Reshaping an antibody against a nucleotidyl transferase domain protein

A tryptophan sits on a helix of the target, a polymerase nucleotidyl transferase domain-containing protein from Arsenicibacter rosenii, amid aromatic and charged side chains. The binder was an antibody Fv, numbered here sequentially along each chain. All structures were modelled, so every effect on binding is a prediction, not a measurement.

Target sequence: MPYGAVVLPPETVSEVFVWNEQRQRLWDSYLCFKRKLRDLLLVDCRYWIDGSFSTKKDNPGDIDIVVLIPYEEFTKNIDQLKLLRRSVADVDCYFVETFPPEHPRYNIAKADELTWYYFFRTDRRKRLKGFIEINW

Starting antibody: VH: EVQLQQSGVELVRAGSSVKMSCKASGYTLTDFAMNWVKQRPGQGLEWIGYNDPYYGKIAYNEKFKGKTTLTVDKSSSTAYMQLRSLTSEDSAVYFCARALGWISPGVLGYWGQGTTLTVSS VL: DIQMTQIPSSLSASLGDRVSISCRASQDISRYLNWYQQKPDGTIKLLIYFNYMLNSGVPSRFSGSGSGTDYSLTISNLEQEDIATYFCQQSFDDPYTFGGGTKLEIK

Backbone model:
């Protein structure tokens, strides 16, 4: 996998990363989470997928995601987003609030986004790696 | 450099109130939630609550609701915690702690040095 | 409220050792698990957040592991400055509760 974010359509992620029953179970959990989030929000979100699911490991234990949520939807739904984090087993979810460049909070939020980007771009031995971005 | 400078030692009588300060420098006070944490002598840490001035949200641990008031003064870059109706149970070190990120108020990235409160009968 | 159970309450080890501290949550906290160090002078700093993220300036000999309800802090190659009390804390849901602490001493 190339270094950094690799932007893939959902069907490609399924074809490449779902090669056994455990991975199908995690992918189904992610799709369940995504469906619940879509029901809550008015806009599509960017998803980053990392952890052992994005590796060659046959039996990852969970799927790690970051959801990049536009600030209007994040602020409006913050309490329901907290509940959503608890609603799907096997999905470890983190939220990053995003702002347009002209917004006063853009630079602060971008710094937080970059922190997650570099965390997902490195493994636990601080070597560079890729991770998956899904734009729905 | 982010720094949180807390007010000094407080010795107060039971039944009275105290207001502790936490002066912030190295960032804009209203950009991040300010948390408060209690530590009784030789004991663990207990989360009191936070004030997030950007969202206009104040959250309290239910144990401290009614006991505690959290405020900020933007012009002096200072966060405050007031404790009322003091008892010996309130004798502790109190820390202010700034959230590490603006959307994760409970991750305590920067800590003040603590204010020691002793409540006498 | 989410209860955090931290084991052991105290730990004695030698320089260069590898030690681990256990933290268990009363419910799944999805790796919203943070570790703090309190030095003997009372000062506190964040070591690790979201179970995996090393805070700025924290040596790489500190690491977090675990998921769900069970988490660990590992300190490899123990050094003198690691004498401290260590606390886990969940930041998944308020009130943001702490473990009881682990006092680490060098023998």
């Amino acid at each position: 996998m190339p270094y950094g974010a690799v932007v893939l359509p959902p069907e490609t992620v399924s074809e490449v990363f779902v090669w056994n029953e455990q991975r199908q179970r995690l992918w189904d959990s992610y799709l369940c989470f995504k469906r619940k989030l879509r029901d809550l929000l008015l806009v599509d979100c960017r998803y980053w997928i990392d952890g052992s699911f994005s590796t060659k490991k046959d039996n990852p234990g969970d799927i790690d995601i970051v959801v990049l949520i536009p600030y209007e939807e994040f602020t409006k739904n913050i309490d329901q987003l907290k509940l959503l984090r608890r609603s799907v087993a096997d999905v470890d979810c983190y939220f990053v609030e995003t702002f347009p460049p002209e917004h006063p909070r853009y630079n602060i939020a971008k710094a937080d986004e970059l922190t997650w980007y570099y965390f997902f771009r490195t493994d636990r031995r601080k070597r560079l790696k890729g991770f998956i971005e899904i734009n729905w | 450099e982010v720094q949180l400078q807390q007010s000094g030692v407080e010795l107060v009588r039971a039944g009275s109130s105290v207001k502790m300060s936490c002066k912030a420098s190295g960032y804009t006070l209203t950009d991040f939630a300010m948390n408060w944490v209690k530590q009784r002598p030789g004991q663990g840490l207990e989360w009191i609550g936070y004030n997030d001035p950007y969202y206009g949200k104040i959250a309290y641990n239910e144990k401290f609701k009614g006991k505690t008031t959290l405020t900020v003064d933007k012009s002096s870059s200072t966060a405050y915690m007031q404790l009322r109706s003091l008892t010996s149970e309130d004798s502790a070190v109190y820390f202010c702690a700034r959230a590490l990120g603006w959307i994760s108020p409970g991750v305590l990235g920067y800590w003040g040095q603590g204010t020691t409160l002793t409540v006498s009968s | 409220d989410i209860q955090m159970t931290q084991i052991p309450s105290s730990l004695s080890a030698s320089l260069g050792d590898r030690v681990s501290i256990s933290c268990r949550a009363s419910q799944d906290i999805s790796r919203y698990l943070n570790w703090y160090q309190q030095k003997p002078d009372g000062t506190i700093k964040l070591l690790i957040y979201f179970n995996y993220m090393l805070n700025s300036g924290v040596p790489s000999r500190f690491s977090g592991s675990g998921s769900g309800t069970d988490y660990s802090l590992t300190i490899s190659n123990l050094e003198q400055e690691d004498i401290a009390t260590y606390f886990c804390q969940q930041s998944f849901d308020d009130p943001y509760t702490f473990g009881g602490g682990t006092k680490l001493e060098i023998k």

That tryptophan, target W116, initially lay against light-chain F50, while the heavy chain covered F74, E97, F99, R105 and I108. Each design was compared with the template, meaning the best antibody up to that point.

The first design combined heavy-chain Y to L at position 54, Y to T at 55 and W to F at 102 with light-chain Y to M at 32. Predicted affinity fell sharply. The original rings had touched target R105, T75, F99 and Y94, among others. The variant had no reliable pose, and no single swap could be blamed.

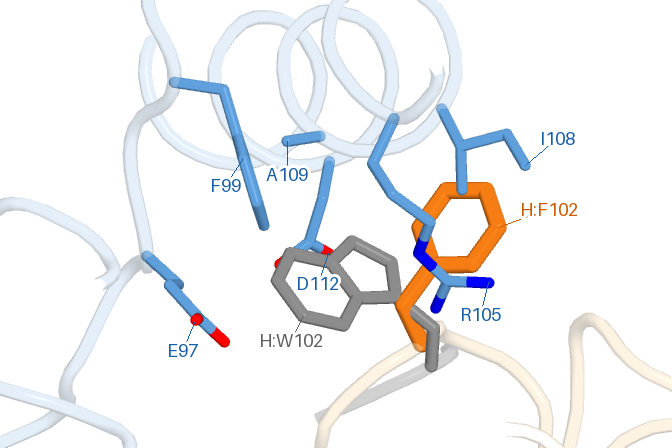
Heavy-chain W to F at 102, overlaid on the earlier pose near target F99, R105 and I108, with the old side chain gray, the new one orange and target residues blue. Throughout, dashed lines are the polar contacts of just the one model drawn; the discussion ignores those that don't recur across predictions.

Heavy-chain W to F at position 102, in CDR-H3, was then tried alone. It was predicted to bind more tightly and became the template. The smaller ring gave up target E97 but kept F99, R105, I108 and A109, perhaps fitting among them more comfortably.

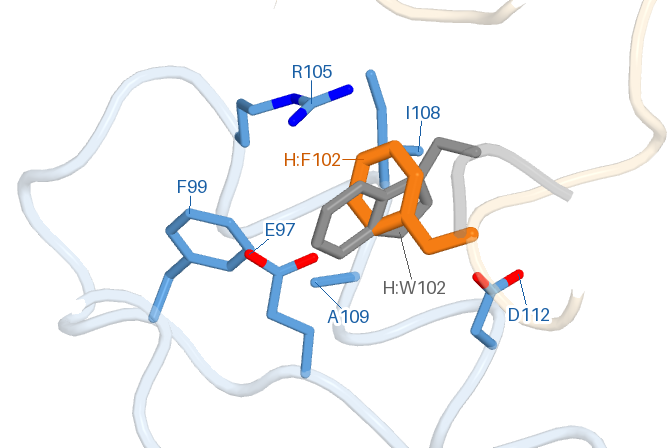
Heavy-chain W to F at 102 beside target E97, F99, R105, I108 and A109.

Light-chain F to R at position 92, in CDR-L3, underperformed in silico. The phenylalanine had rested against target R85 and R86, its backbone hydrogen-bonded to R85. Another arginine might be repelled there, though the new pose was too uncertain to confirm this.

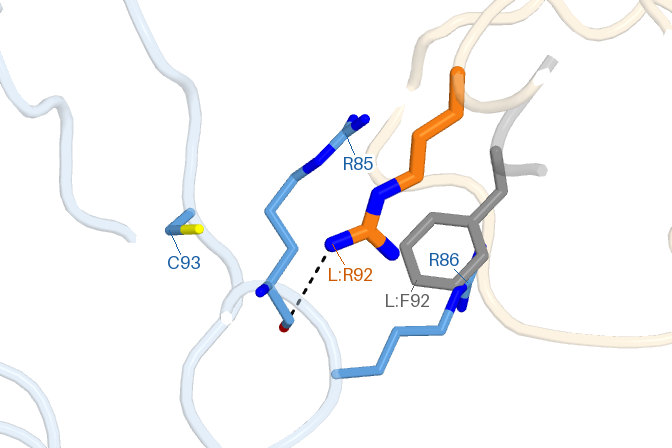
Light-chain F to R at 92 near target R85 and R86.

Two light-chain swaps, Y to L at position 32 in CDR-L1 and Y to F at framework position 49, together came out behind in the prediction. F49 sat closer against target T115, but L32 kept only Y94, losing R85 and a hydrogen bond to the C93 backbone. Light-chain R31 also lost its salt bridge to target D92.

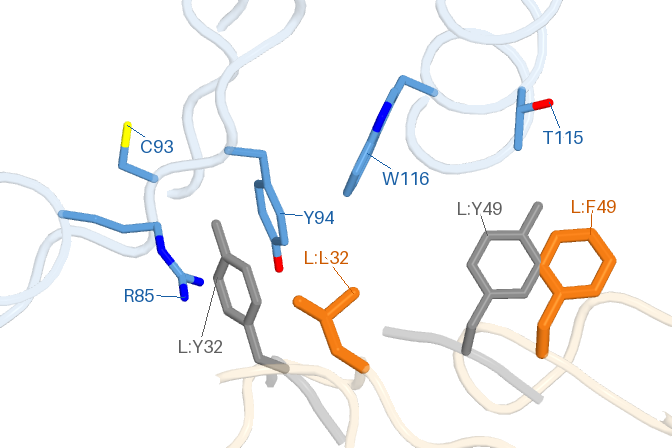
Light-chain Y to L at 32 and Y to F at 49, with target R85, C93, Y94 and T115.

With light-chain F to Y at position 50, in CDR-L2, predicted affinity fell. The tyrosine still lay against target W116 and also reached Y94, so the contacts did not explain the loss.

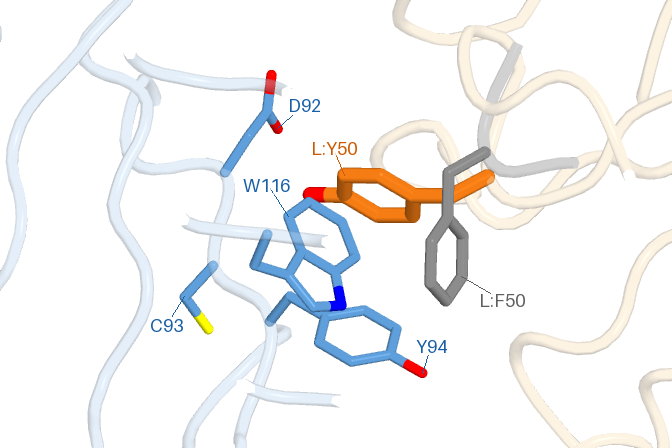
Light-chain F to Y at 50 beside target Y94 and W116.

Light-chain Y to D at position 49 was predicted to bind much more weakly, and yielded no dependable pose. The tyrosine had only grazed target T115, so the cost may have come from placing a charge where a ring supported the antibody's loops.

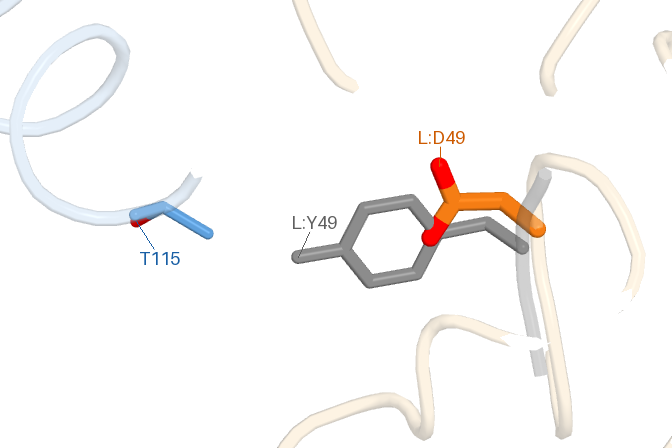
Light-chain Y to D at 49 near target T115.

The next design joined heavy-chain Y to H at position 55, K to L at 57 and G to L at 101 with light-chain Y to L at 32. It outperformed the template in silico and replaced it. The pose shifted. In CDR-H2, H55 kept a hydrogen bond to target E97 and traded T75 for F74 and I78, while L57 met I78 where lysine had only brushed D79. L101 lay against target D112 and T115, which glycine had hardly approached, and L32 touched Y94, W116 and F119. Broader nonpolar contact plausibly outweighed the salt bridges light-chain R31 lost, but the credit belonged to the group.

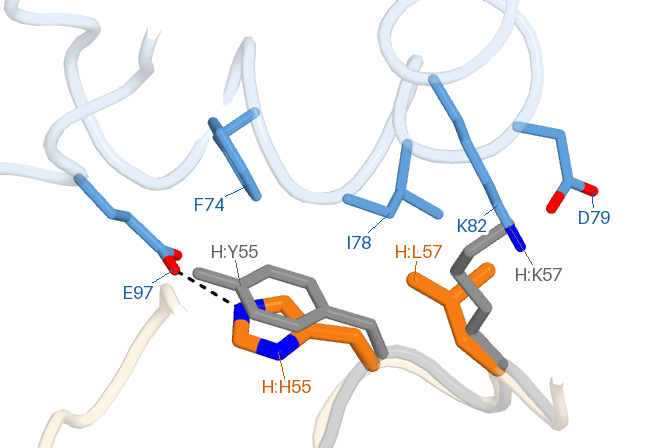
Heavy-chain Y to H at 55 and K to L at 57, with the old binder laid onto the new pose near target F74, I78 and E97.

Predicted affinity rose when heavy-chain I to V at position 103 was paired with light-chain Y to R at 52, and both were carried forward. V103 kept target F74 and a backbone hydrogen bond to D112, adding F95 and E97. Y52 had bonded to target T122 and the Y118 backbone; R52 held T122 and bonded to the backbones of F119, T122 and D123. Arginine's several donors suit exposed carbonyls, although neither swap was tested alone.

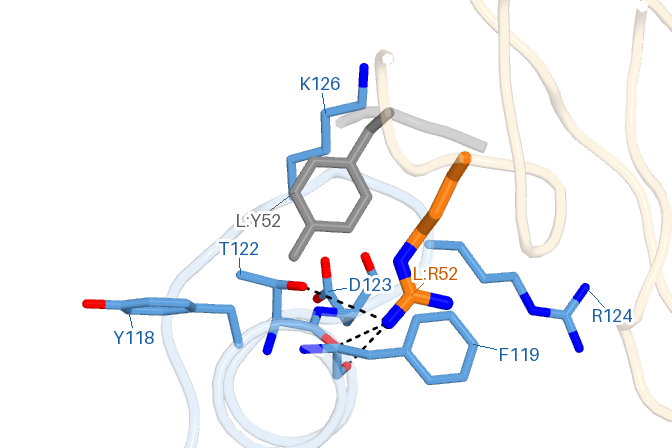
Light-chain Y to R at 52 beside target Y118, F119, T122, D123 and R124.

Heavy-chain L to G at position 101, with light-chain L to S at 32, came out far behind in the prediction. Glycine gave up the packing on target D112 and T115, and serine exchanged contact with Y94 for a hydrogen bond to R85. That bond apparently could not repay the lost nonpolar surface.

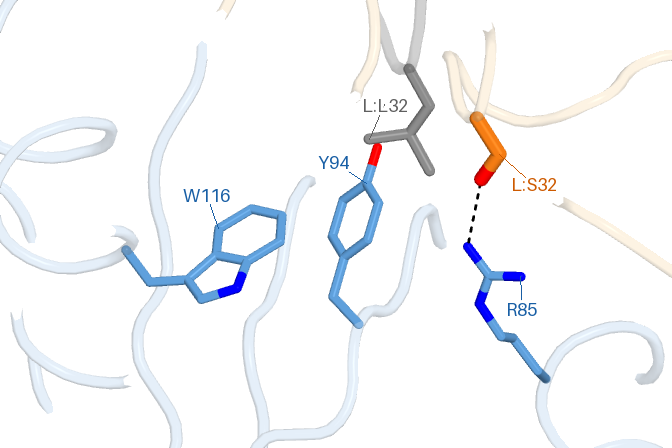
Light-chain L to S at 32 near target R85, Y94 and W116.

Another design carried heavy-chain D to K at position 31 and V to N at 103, plus light-chain S to M at 30 and D to Y at 93. It underperformed badly in silico. The antibody sat differently: K31 paired with target E97 where aspartate had held R105, and N103 left F74 while bonding to D112 and the F95 backbone. M30 lost serine's hydrogen bonds to target D92 and Y94, and Y93 lost the R86 salt bridge. The changed pose obscured individual effects.

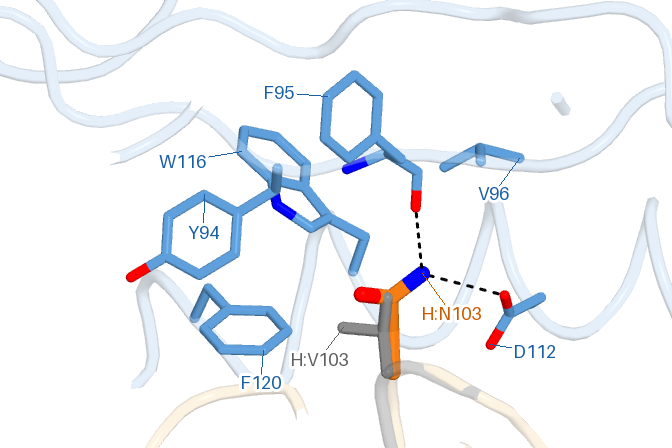
Heavy-chain V to N at 103, with the old binder laid onto the new pose near target F95, D112 and W116.

Heavy-chain F to S at position 102 left predicted affinity about level, so the template stayed. Serine surrendered the ring's contacts with target E97, F99, R105, I108 and A109, but added a side-chain hydrogen bond to D112. Heavy-chain D31 also gained a backbone bond to target R105. These polar gains may have offset the lost packing.

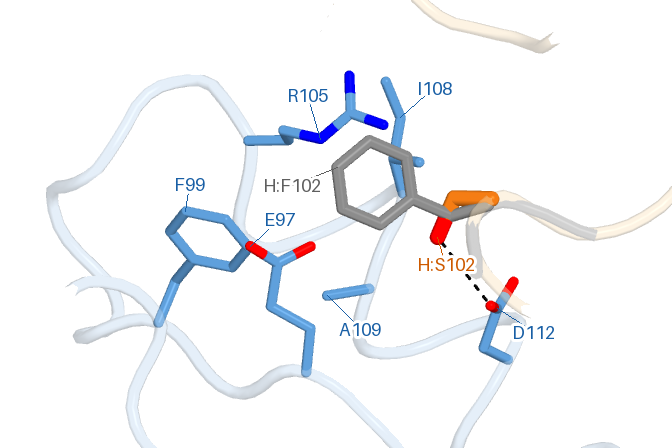
Heavy-chain F to S at 102 among target F99, R105, I108 and D112.

At the same heavy-chain position, F to L was predicted to bind more weakly. Leucine retained target R105, I108 and A109 but missed E97 and F99, and neighboring V103 lost its backbone bond to D112. It seemingly offered neither the ring's fit nor serine's compensating hydroxyl.

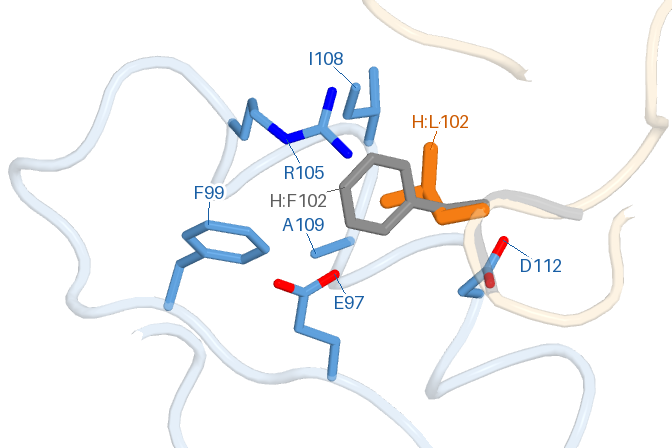
Heavy-chain F to L at 102 among target E97, F99, R105, I108 and A109.

Light-chain D to E at position 94, in CDR-L3, made little difference to the prediction and was not kept. Either acid formed a salt bridge with target K82, suggesting that length mattered little.

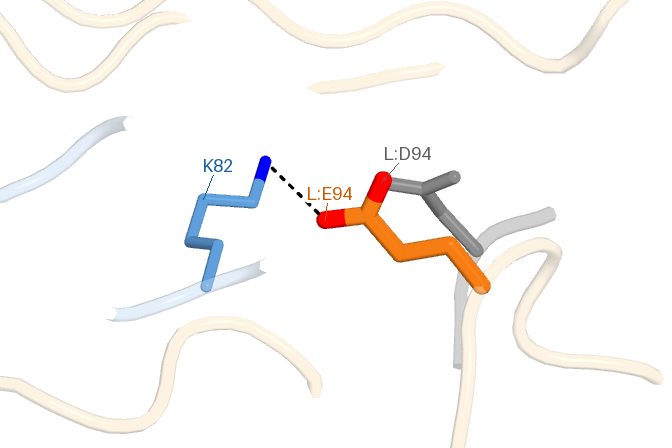
Light-chain D to E at 94 beside target K82.

Light-chain R to Y at position 31, together with D to Q at 93, roughly tied with the template in silico and was set aside. Y31 stayed against target F119, but the salt bridges to D64 and R86 disappeared. The contacts did not show why this cost so little.

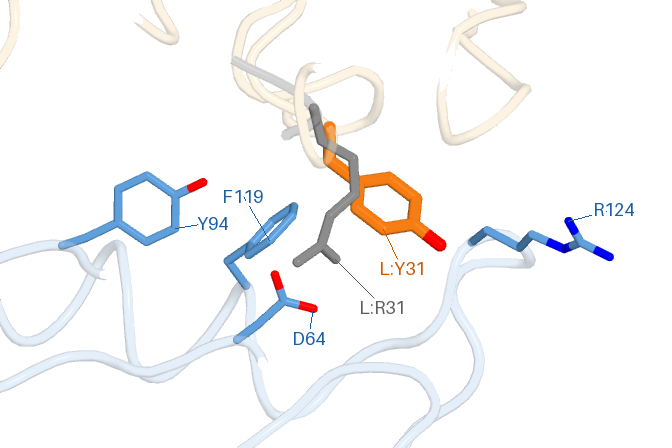
Light-chain R to Y at 31 near target D64, Y94 and F119.

Predicted affinity fell with heavy-chain H to K at position 55 and light-chain L to W at 32. K55 kept target F74 and I78 and turned the E97 hydrogen bond into a salt bridge, while W32 added W116 to Y94. However, light-chain R31 lost target F119 and R52 lost a bond to T122, possibly because the bulkier ring displaced them.

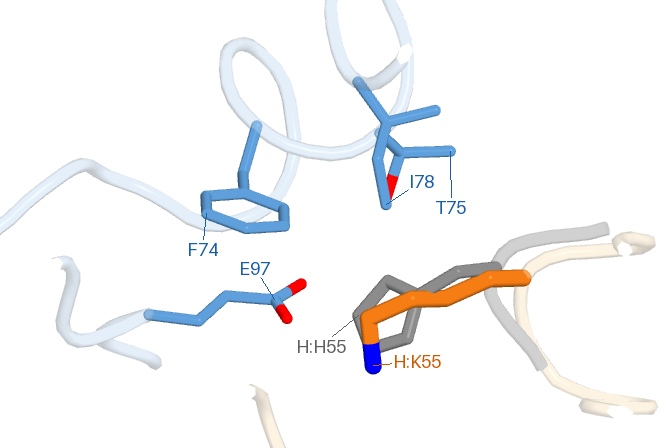
Heavy-chain H to K at 55 beside target F74, I78 and E97.

Light-chain R to K at position 31, in CDR-L1, came out ahead in the prediction and was kept. Arginine had paired with target D64; lysine bridged both D64 and D92 while still touching F119. Its compact charged tip probably fitted better between the acids.

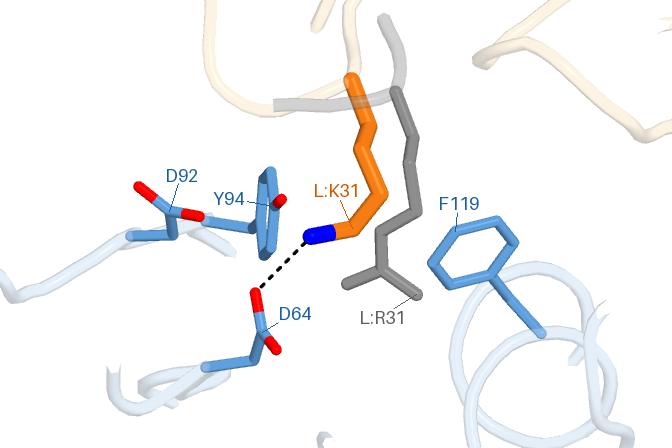
Light-chain R to K at 31 with target D64, D92 and F119.

This was the best design overall, with a confidently modelled interface, and it was predicted to bind far more tightly than the start. It carried heavy-chain H55, L57, L101, F102 and V103, and light-chain K31, L32 and R52.

Final antibody: VH: EVQLQQSGVELVRAGSSVKMSCKASGYTLTDFAMNWVKQRPGQGLEWIGYNDPYHGLIAYNEKFKGKTTLTVDKSSSTAYMQLRSLTSEDSAVYFCARALLFVSPGVLGYWGQGTTLTVSS VL: DIQMTQIPSSLSASLGDRVSISCRASQDISKLLNWYQQKPDGTIKLLIYFNRMLNSGVPSRFSGSGSGTDYSLTISNLEQEDIATYFCQQSFDDPYTFGGGTKLEIK

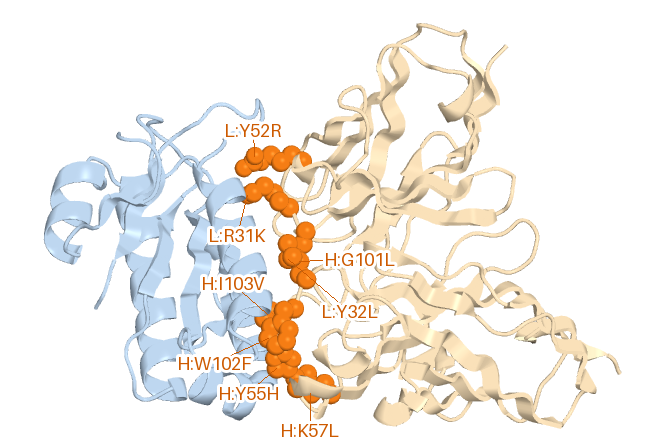
The final complex, with the target pale blue, the binder pale orange and side chains differing from the start as orange spheres.

For this target, the predictions favored moderately sized, mostly nonpolar side chains at the center. On the heavy chain, that meant H55, L57 and V103 around target F74, I78 and E97, and L101 against D112 and T115, all adopted in combinations. Position 102 preferred phenylalanine to tryptophan or leucine near target F99 and I108, though serine did about as well. On the light chain, F50 and, in the shifted pose, L32 covered the aromatic patch around target W116.

Around that center, the models favored light-chain K31 between target D64 and D92, R52 along the backbone from F119 to D123, F92 against R85 and R86, and either acid at 94 facing K82. They argued against light-chain aspartate at 49, tyrosine at 50 and arginine at 92, and against shrinking heavy-chain L101 and light-chain L32 together.